Interviewer: How does the starting design sit on its target, a DUF6616 family protein from an unclassified Methylobacterium?

The target sequence is: MSHYLIELYTAKPAWLALSQDEREHFLSAIDSAMPLLSKAGVEPMTFGRVDPSQRHPASHSFYAVWRCRDEAALEALVSGIAQSGWHDHFDTINACGEGVGLIDHLSQLGDLA

The starting antibody Fv is: VH: EVQLQQSGAELVKPGASVKLSCTASGFTYKSFFIHWVKQRPEKGLEWIGRISLSSGDTKYDPKFQDKATITADTSSNTAYLQLSSLTSEDTAVYYCAGEDLSRDFYWGQGTTLTVSS VL: DIQMTQSPASLSASVGETVTITCRASGNIIGELAWYQQKQGKSPQLLVYNADDLEDGVPSRFSGSGSGTQYSLKINSLQPEDFGSYYCQHLGVYRPTFGGGTKLEIK

The predicted pose of the binder on its target:
Amino acid sequence: MSHYLIELYTAKPAWLALSQDEREHFLSAIDSAMPLLSKAGVEPMTFGRVDPSQRHPASHSFYAVWRCRDEAALEALVSGIAQSGWHDHFDTINACGEGVGLIDHLSQLGDLA
Amino acid sequence: EVQLQQSGAELVKPGASVKLSCTASGFTYKSFFIHWVKQRPEKGLEWIGRISLSSGDTKYDPKFQDKATITADTSSNTAYLQLSSLTSEDTAVYYCAGEDLSRDFYWGQGTTLTVSS
Amino acid sequence: DIQMTQSPASLSASVGETVTITCRASGNIIGELAWYQQKQGKSPQLLVYNADDLEDGVPSRFSGSGSGTQYSLKINSLQPEDFGSYYCQHLGVYRPTFGGGTKLEIK
């Protein structure tokens, strides 16, 4: 069963204070980890800037969507992000869990107590 | 080919200071980082800190912050490790290691520092 | 920060034997682990990167394996030149962390 991580994030003052080469160093560490994350079952789906002009917009600046093969892959991704120091540089909220199809999801909503 | 050439062995007295050097060549990236690593025979490898050869930005292990000062001369691609208030516990081999943006790690040959009365 | 625990600290073996050295990480490092060989008086030399990728020029009797928090270096059919010290290393975003090392001695 596929699992998903959705991130919403905004750069913190600590990120904005880094020199360009320190930013490149941090981002290169993320890039170098991608083949290993892929081997562990993590697929980067899409990344983007939040459009603040839409209805009910997030207050965060960016979003990321990841697909994970299973719960172990999701745990590896979430723990890897935390261990990288990401949260020192980006104010982030996560939504994650097992994915289901729309019909099953509508049943989940209908069955709420 | 990335090469790191370190300065020669040092014999110094307790209480003195010493400055070790590491010159990098053959790297292809603008961003290149020099790490310093201490190795005592019984203690293994200990990371001291690192410096960017492009920006001069440094990071240190907290236990070395009062012992070590890392500097660089970008015109000669040389990093320096200055150790102050030397004691017998500073006797070790000191390695520099380069890190490029592909995250490859290149070791220098090491410099032996002996602190002896 | 990730802590690396390497075992054994020392190991005696004969030429022709197969040996295994292990490293345990304090958290999931997803295979971001290198193995180094260090001969006395020399700098560390890379053997394996990304847990199981052999560096060019390293004999195929060396192999790395592992995932998550558990990693191993295996040396098949030991040769005289294989005796020395071995270290694992995790290169974190800000710094490397090293295992405590394994001294491999001729029996």

Designer: The heavy chain (HC) meets a polar stretch of the target, including Asp21, Glu22, Glu24 and His25. The light chain (LC) covers the target's more hydrophobic Phe26, Leu36 and Leu37, and reaches Lys39 and Gln83. Numbering runs sequentially along each chain. All structures and outcomes here are predicted, not measured. Each variant is compared with the reference, the best design so far.

Interviewer: What does LC G31D do?

Designer: It is expected to hurt. LC Gly31 only grazes target Leu36, whereas the aspartate forms a salt bridge with target Lys39. However, LC Ile30 loses its packing on Leu36, so the charge pair may not repay the disturbance to a hydrophobic patch.

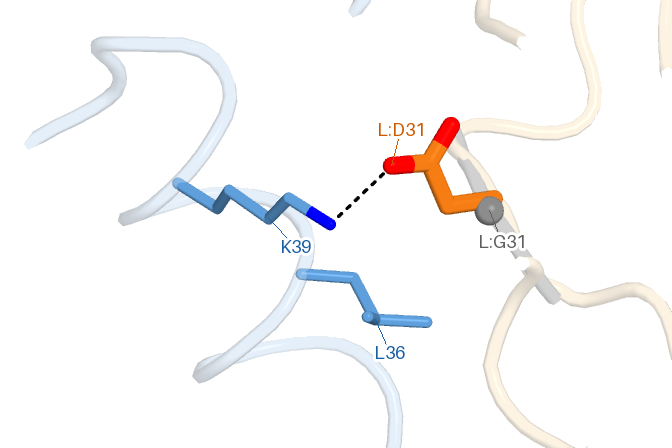
LC G31D beside target Leu36 and Lys39, with the old side chain gray, the new one orange and target residues blue. Only one of the repeated predictions is pictured each time, with dashes for its possible hydrogen bonds; the text goes by what most predictions agree on, which may be fewer bonds.

Interviewer: And LC V93L+Y94L?

Designer: Predicted affinity falls. LC Leu93 keeps the valine's contacts with target Phe26, Ala29 and Ser84. LC Leu94 merely brushes target His25, giving up the tyrosine's packing on Phe26 and hydrogen bond to target His89. LC Asn28 also loses its backbone hydrogen bond to target Gln83. Either mutation could be responsible.

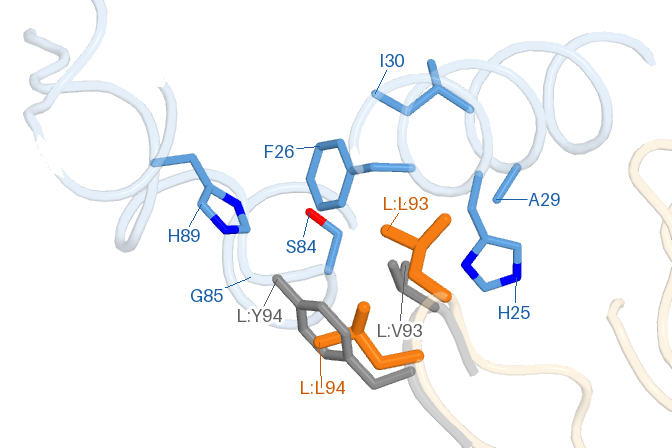
LC V93L+Y94L with target His25, Phe26, Ala29, Ser84 and His89.

Interviewer: What about HC S31Y + LC E32L?

Designer: This is expected to be a stronger binder, and it becomes the reference. HC Tyr31 trades the serine's hydrogen bond to target Glu24 for packing along target Gln20, Asp21 and Glu24. LC Leu32 rests on target Leu36 as the glutamate does, but without placing a charge against it. Both changes plausibly contribute, though their effects cannot be separated.

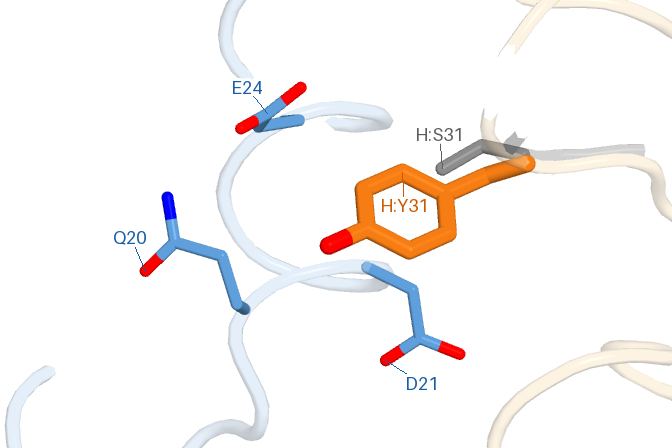
HC S31Y with target Gln20, Asp21 and Glu24.

Interviewer: How does HC F33Y fare?

Designer: Predicted affinity falls sharply. HC Phe33 lies against target Asp21 and His25, and the tyrosine keeps only His25. HC Arg50 loses its salt bridge to target Glu22, and HC Tyr31 leaves target Gln20. Accommodating the hydroxyl seems to unsettle the neighbours.

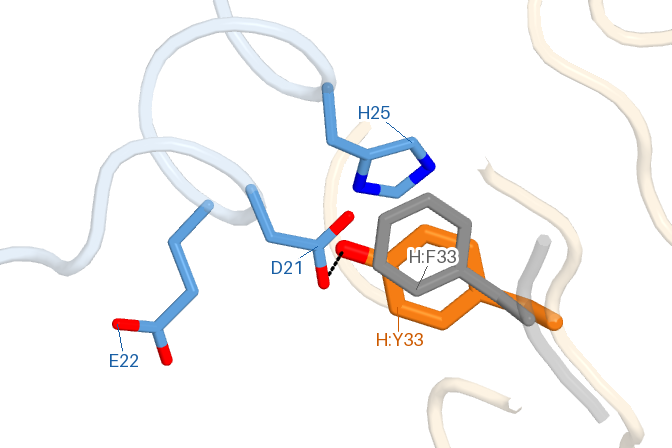
HC F33Y with target Asp21, Glu22 and His25.

Interviewer: What happens with HC D57Y + HC S102K + LC G31F?

Designer: The variant ranks better, and all three mutations are carried forward. HC Asp57 hydrogen-bonds to target Ser19 but sits near the like charges of target Asp21 and Glu22. Tyrosine gives up that bond and removes the likely repulsion, while still contacting Glu22. LC Phe31 covers target Leu36, Lys39 and Ala40, far more than glycine reaches. HC Lys102 only skims target Ser32, where the serine has no steady contact. Charge relief and added packing are plausible reasons, but neither is isolated.

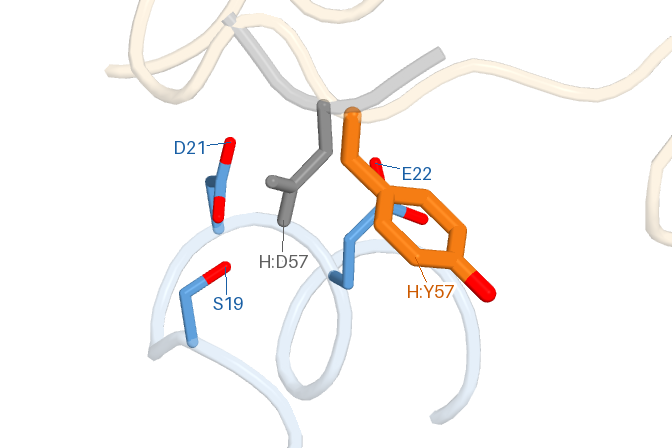
HC D57Y with target Ser19, Asp21 and Glu22.

Interviewer: And HC L101N + LC L32N + LC Y94F?

Designer: By the model, it is much less likely to bind. HC Asn101 keeps a backbone hydrogen bond to target Ser28 but loses the leucine's packing on target Glu24. LC Asn32 puts a polar amide against target Leu36. LC Phe94 stays on target Phe26 and adds His89. Making both leucines polar may be the cost, although the phenylalanine cannot be cleared.

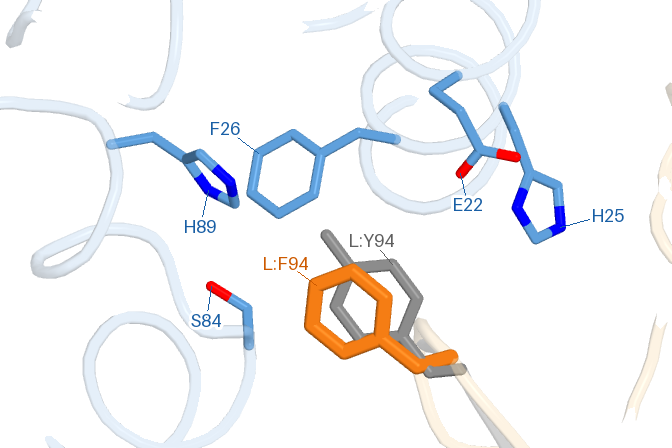
LC Y94F with target His25, Phe26 and His89.

Interviewer: What does HC E99Q do?

Designer: It is expected to hurt badly. HC Glu99 lies against target His25 and hydrogen-bonds to it. With glutamine, the prediction finds no reliable placement for the antibody. Since the side chains are nearly the same size, this suggests that the carboxylate matters, perhaps as a stronger acceptor for the histidine.

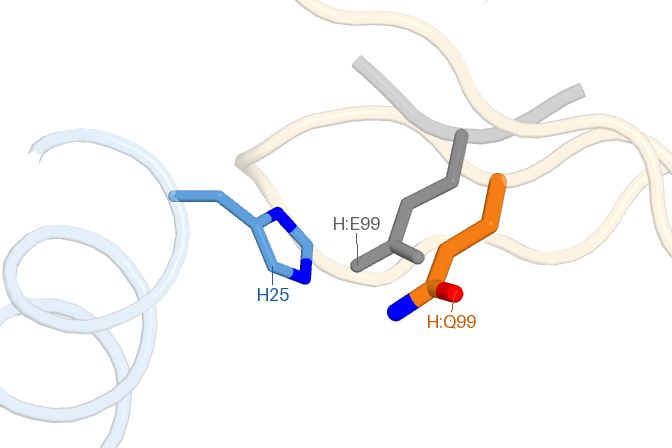
HC E99Q with target His25.

Interviewer: How about HC Y31S + HC Y57D + LC Y94F?

Designer: It ranks far worse. Restoring HC Ser31 reduces the tyrosine's broad packing to a glancing contact with target Asp21. HC Asp57 regains its bond to target Ser19 but again brings negative charge beside target Glu22. LC Phe94 slips off target Phe26, barely reaching Ser84 and His89. The result fits a role for the HC tyrosines without proving either one's share.

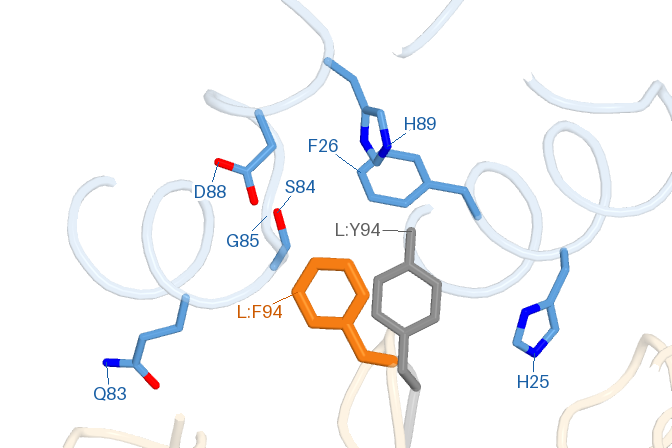
LC Y94F with target Phe26, Ser84 and His89.

Interviewer: What comes of LC D52W+V93H?

Designer: A much weaker binder is expected, and no dependable complex emerges. Tryptophan cannot reproduce the salt bridge from LC Asp52 to target Lys39. Histidine is bulkier and more polar than LC Val93, which nestles against target Phe26, Ala29 and Ser84. Either change could be disruptive.

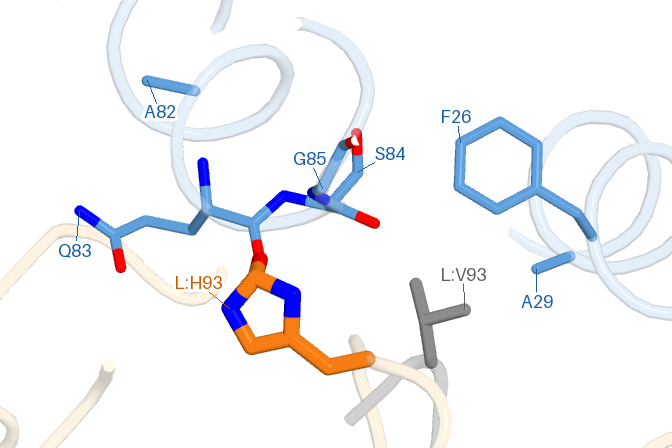
LC V93H with target Phe26, Ala29 and Ser84.

Interviewer: And LC P96L?

Designer: Predicted affinity rises, making this the new reference. Neither proline nor leucine at this CDR-L3 position has steady contact with the target. Elsewhere, LC Tyr94 now settles against target His25, and HC Tyr57 reaches target Leu18. The effect appears indirect, perhaps through loop shape or the fit between the chains.

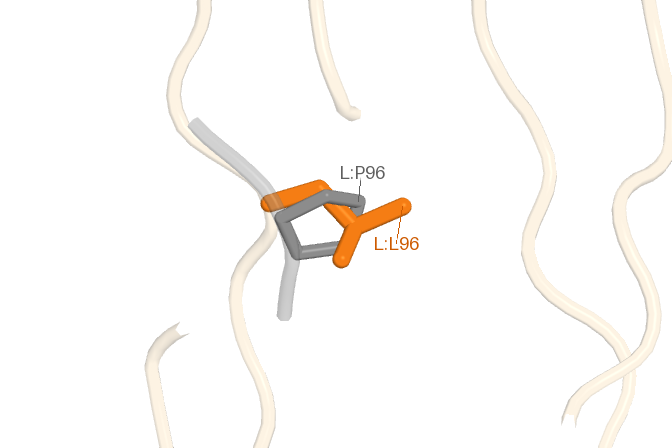
LC P96L, with no target residue close enough to be drawn.

Interviewer: What does LC Y94D do?

Designer: It ranks about the same, so the reference stays. The aspartate gives up the tyrosine's packing on target His25 and approaches the like charge of target Glu22. HC Arg50 loses its hydrogen bond to His25, while HC Glu99 gains packing there. These contacts do not readily explain the tie, but the tyrosine appears dispensable in this setting.

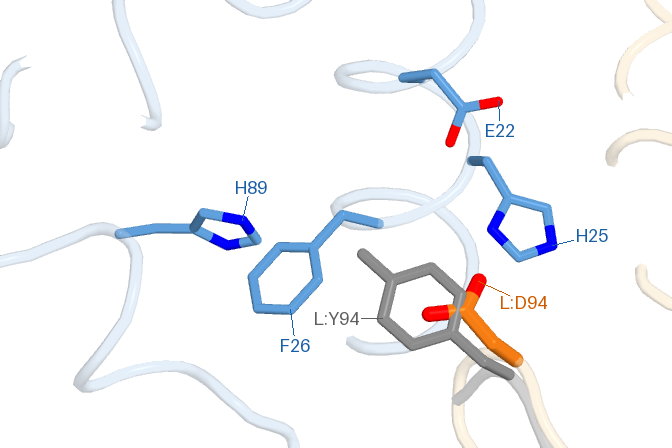
LC Y94D with target Glu22, His25, Phe26 and His89.

Interviewer: How does HC F33M+S55N+R103K fare?

Designer: Predicted affinity drops steeply, and the antibody's position becomes uncertain. In the reference, HC Phe33 rests on target His25, HC Ser55 hydrogen-bonds to target Asp21, and HC Arg103 lies along target Ala29 and Ser32. Each replacement keeps some chemical character but changes shape, and the loss cannot be pinned on any one.

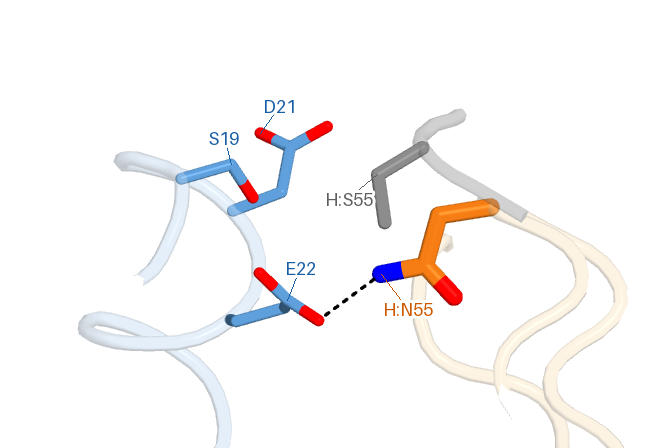
HC S55N with target Ser19, Asp21 and Glu22.

Interviewer: What about HC Y31S+F33Y?

Designer: The pair is expected to hurt. HC Ser31 hydrogen-bonds to target Asp21 in place of the tyrosine's wider packing. HC Tyr33 keeps target His25 and bonds to both the side chain and backbone of Asp21. Meanwhile, HC Ser55 and Leu101 lose backbone hydrogen bonds to target Asp21 and Ser28, respectively. The new bonds apparently fail to cover the losses.

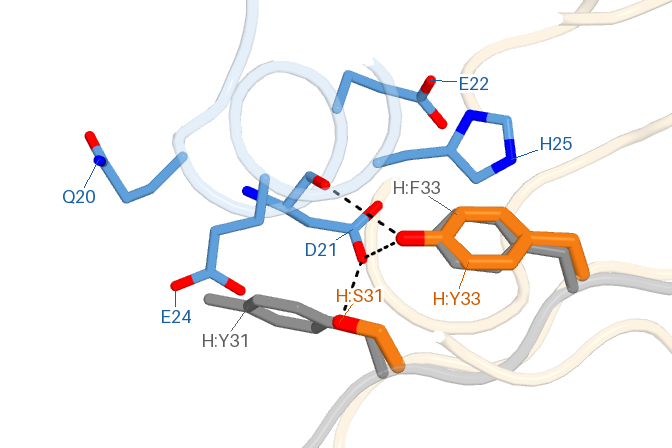
HC Y31S+F33Y with target Gln20, Asp21, Glu24 and His25.

Interviewer: And LC V93W?

Designer: The model makes it less likely to bind. Tryptophan keeps the valine's contacts with target Phe26, Ala29 and Ser84 and adds target Ile30. Yet LC Tyr94 leaves target His25, and HC Leu101 loses its backbone bond to target Ser28. The large ring may be displacing other parts of the interface.

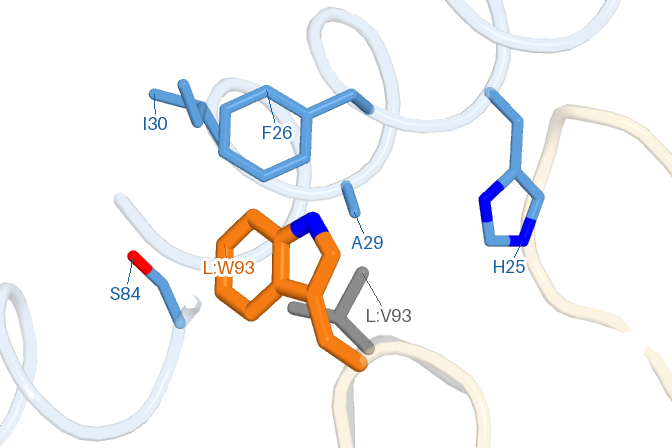
LC V93W with target His25, Phe26, Ala29, Ile30 and Ser84.

Interviewer: What happens with HC Y57R+E99Y?

Designer: It is expected to be a far weaker binder, with no trustworthy binding arrangement. Arginine might suit the acidic surface, but it replaces a ring that covers target Leu18 and Glu22. HC Tyr99 removes the carboxylate that bonds to target His25. Given the result with HC E99Q, that loss could suffice, so the arginine's own effect is unknown.

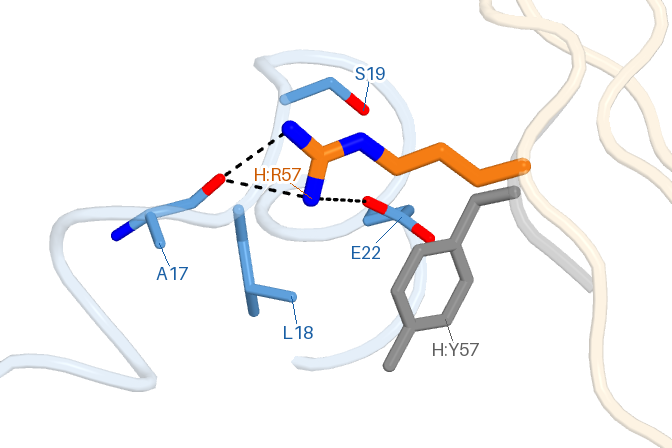
HC Y57R with target Leu18, Ser19 and Glu22.

Interviewer: How about HC S54P + LC N28T + LC Y94S?

Designer: This ranks much worse. HC Pro54 touches target Asp21 as the serine does, but HC Ser52 switches its hydrogen bond from Asp21 to target Glu22, and HC Tyr57 leaves target Leu18. Proline may be distorting CDR-H2. LC Thr28 lacks the asparagine's backbone bond to target Gln83, and LC Ser94 loses steady target contact, so the cause remains open.

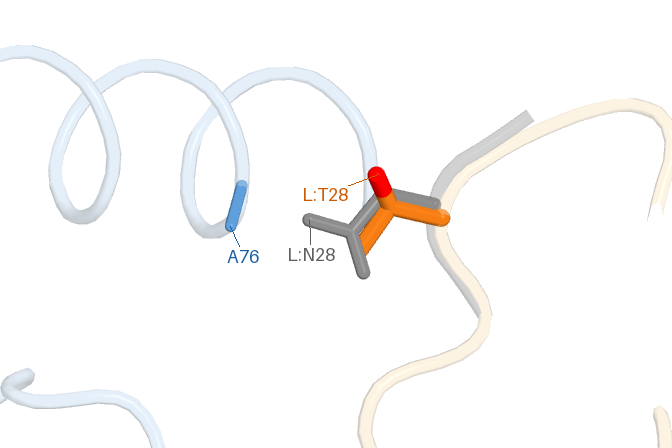
LC N28T with target Ala76.

Interviewer: And HC Y31G + HC Y57V + LC N28R?

Designer: Predicted affinity falls a long way. HC Gly31 retains none of the tyrosine's steady contacts, and HC Val57 keeps target Glu22 but loses Leu18. LC Arg28 preserves the backbone bond to target Gln83 and adds packing on target Ala76. Removing both rings is the likelier explanation, though this variant does not isolate it.

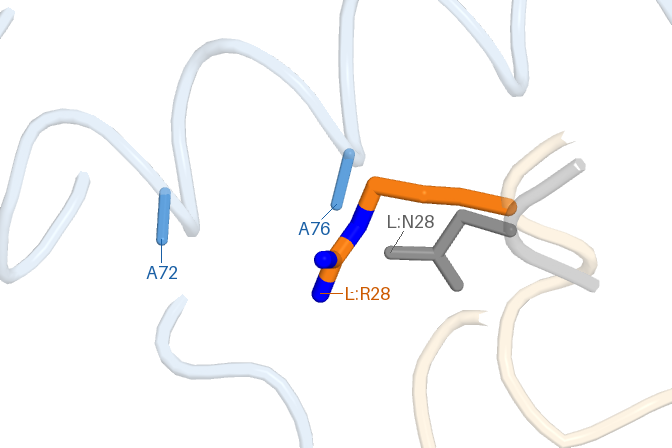
LC N28R with target Ala72 and Ala76.

Interviewer: Which design comes out best overall?

Designer: The one carrying HC S31Y+D57Y+S102K and LC G31F+E32L+P96L. It ranks far better than the start, and its interface is predicted with confidence.

Its sequence is: VH: EVQLQQSGAELVKPGASVKLSCTASGFTYKYFFIHWVKQRPEKGLEWIGRISLSSGYTKYDPKFQDKATITADTSSNTAYLQLSSLTSEDTAVYYCAGEDLKRDFYWGQGTTLTVSS VL: DIQMTQSPASLSASVGETVTITCRASGNIIFLLAWYQQKQGKSPQLLVYNADDLEDGVPSRFSGSGSGTQYSLKINSLQPEDFGSYYCQHLGVYRLTFGGGTKLEIK

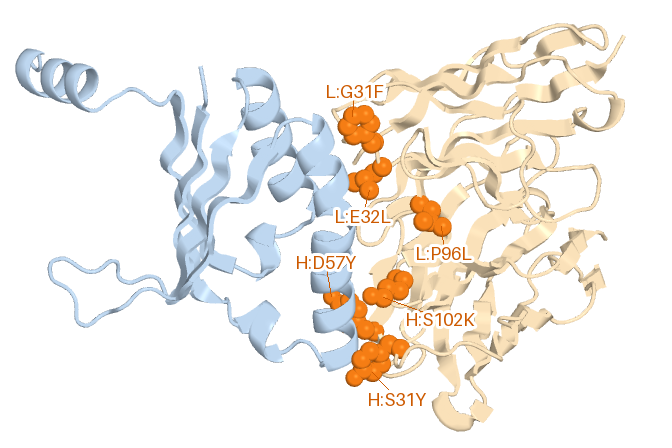
The whole final complex, with the target pale blue, the binder pale orange and side chains that differ from the start as orange spheres.

Interviewer: What does this target want from a binder?

Designer: Around target His25, the predictions favor glutamate at HC 99 and phenylalanine at HC 33, where even close substitutes do poorly. Along the acidic stretch, they favor tyrosines at HC 31 and 57, with HC Ser52 and Ser55 bonding to target Asp21 and HC Arg50 pairing with target Glu22. Around target Leu36, they favor hydrophobic side chains at LC 30, 31 and 32, with LC Asp52 meeting target Lys39. The evidence for the tyrosines and for LC Phe31 and Leu32 comes from combined mutations.

A compact valine suits LC 93, leucine at LC 96 is expected to help indirectly, and LC 94 shows some tolerance. The predictions argue against losing the HC 99 carboxylate, adding a hydroxyl at HC 33, putting an acid at LC 31 or enlarging LC 93. They also caution against a new contact that comes at the expense of established ones nearby.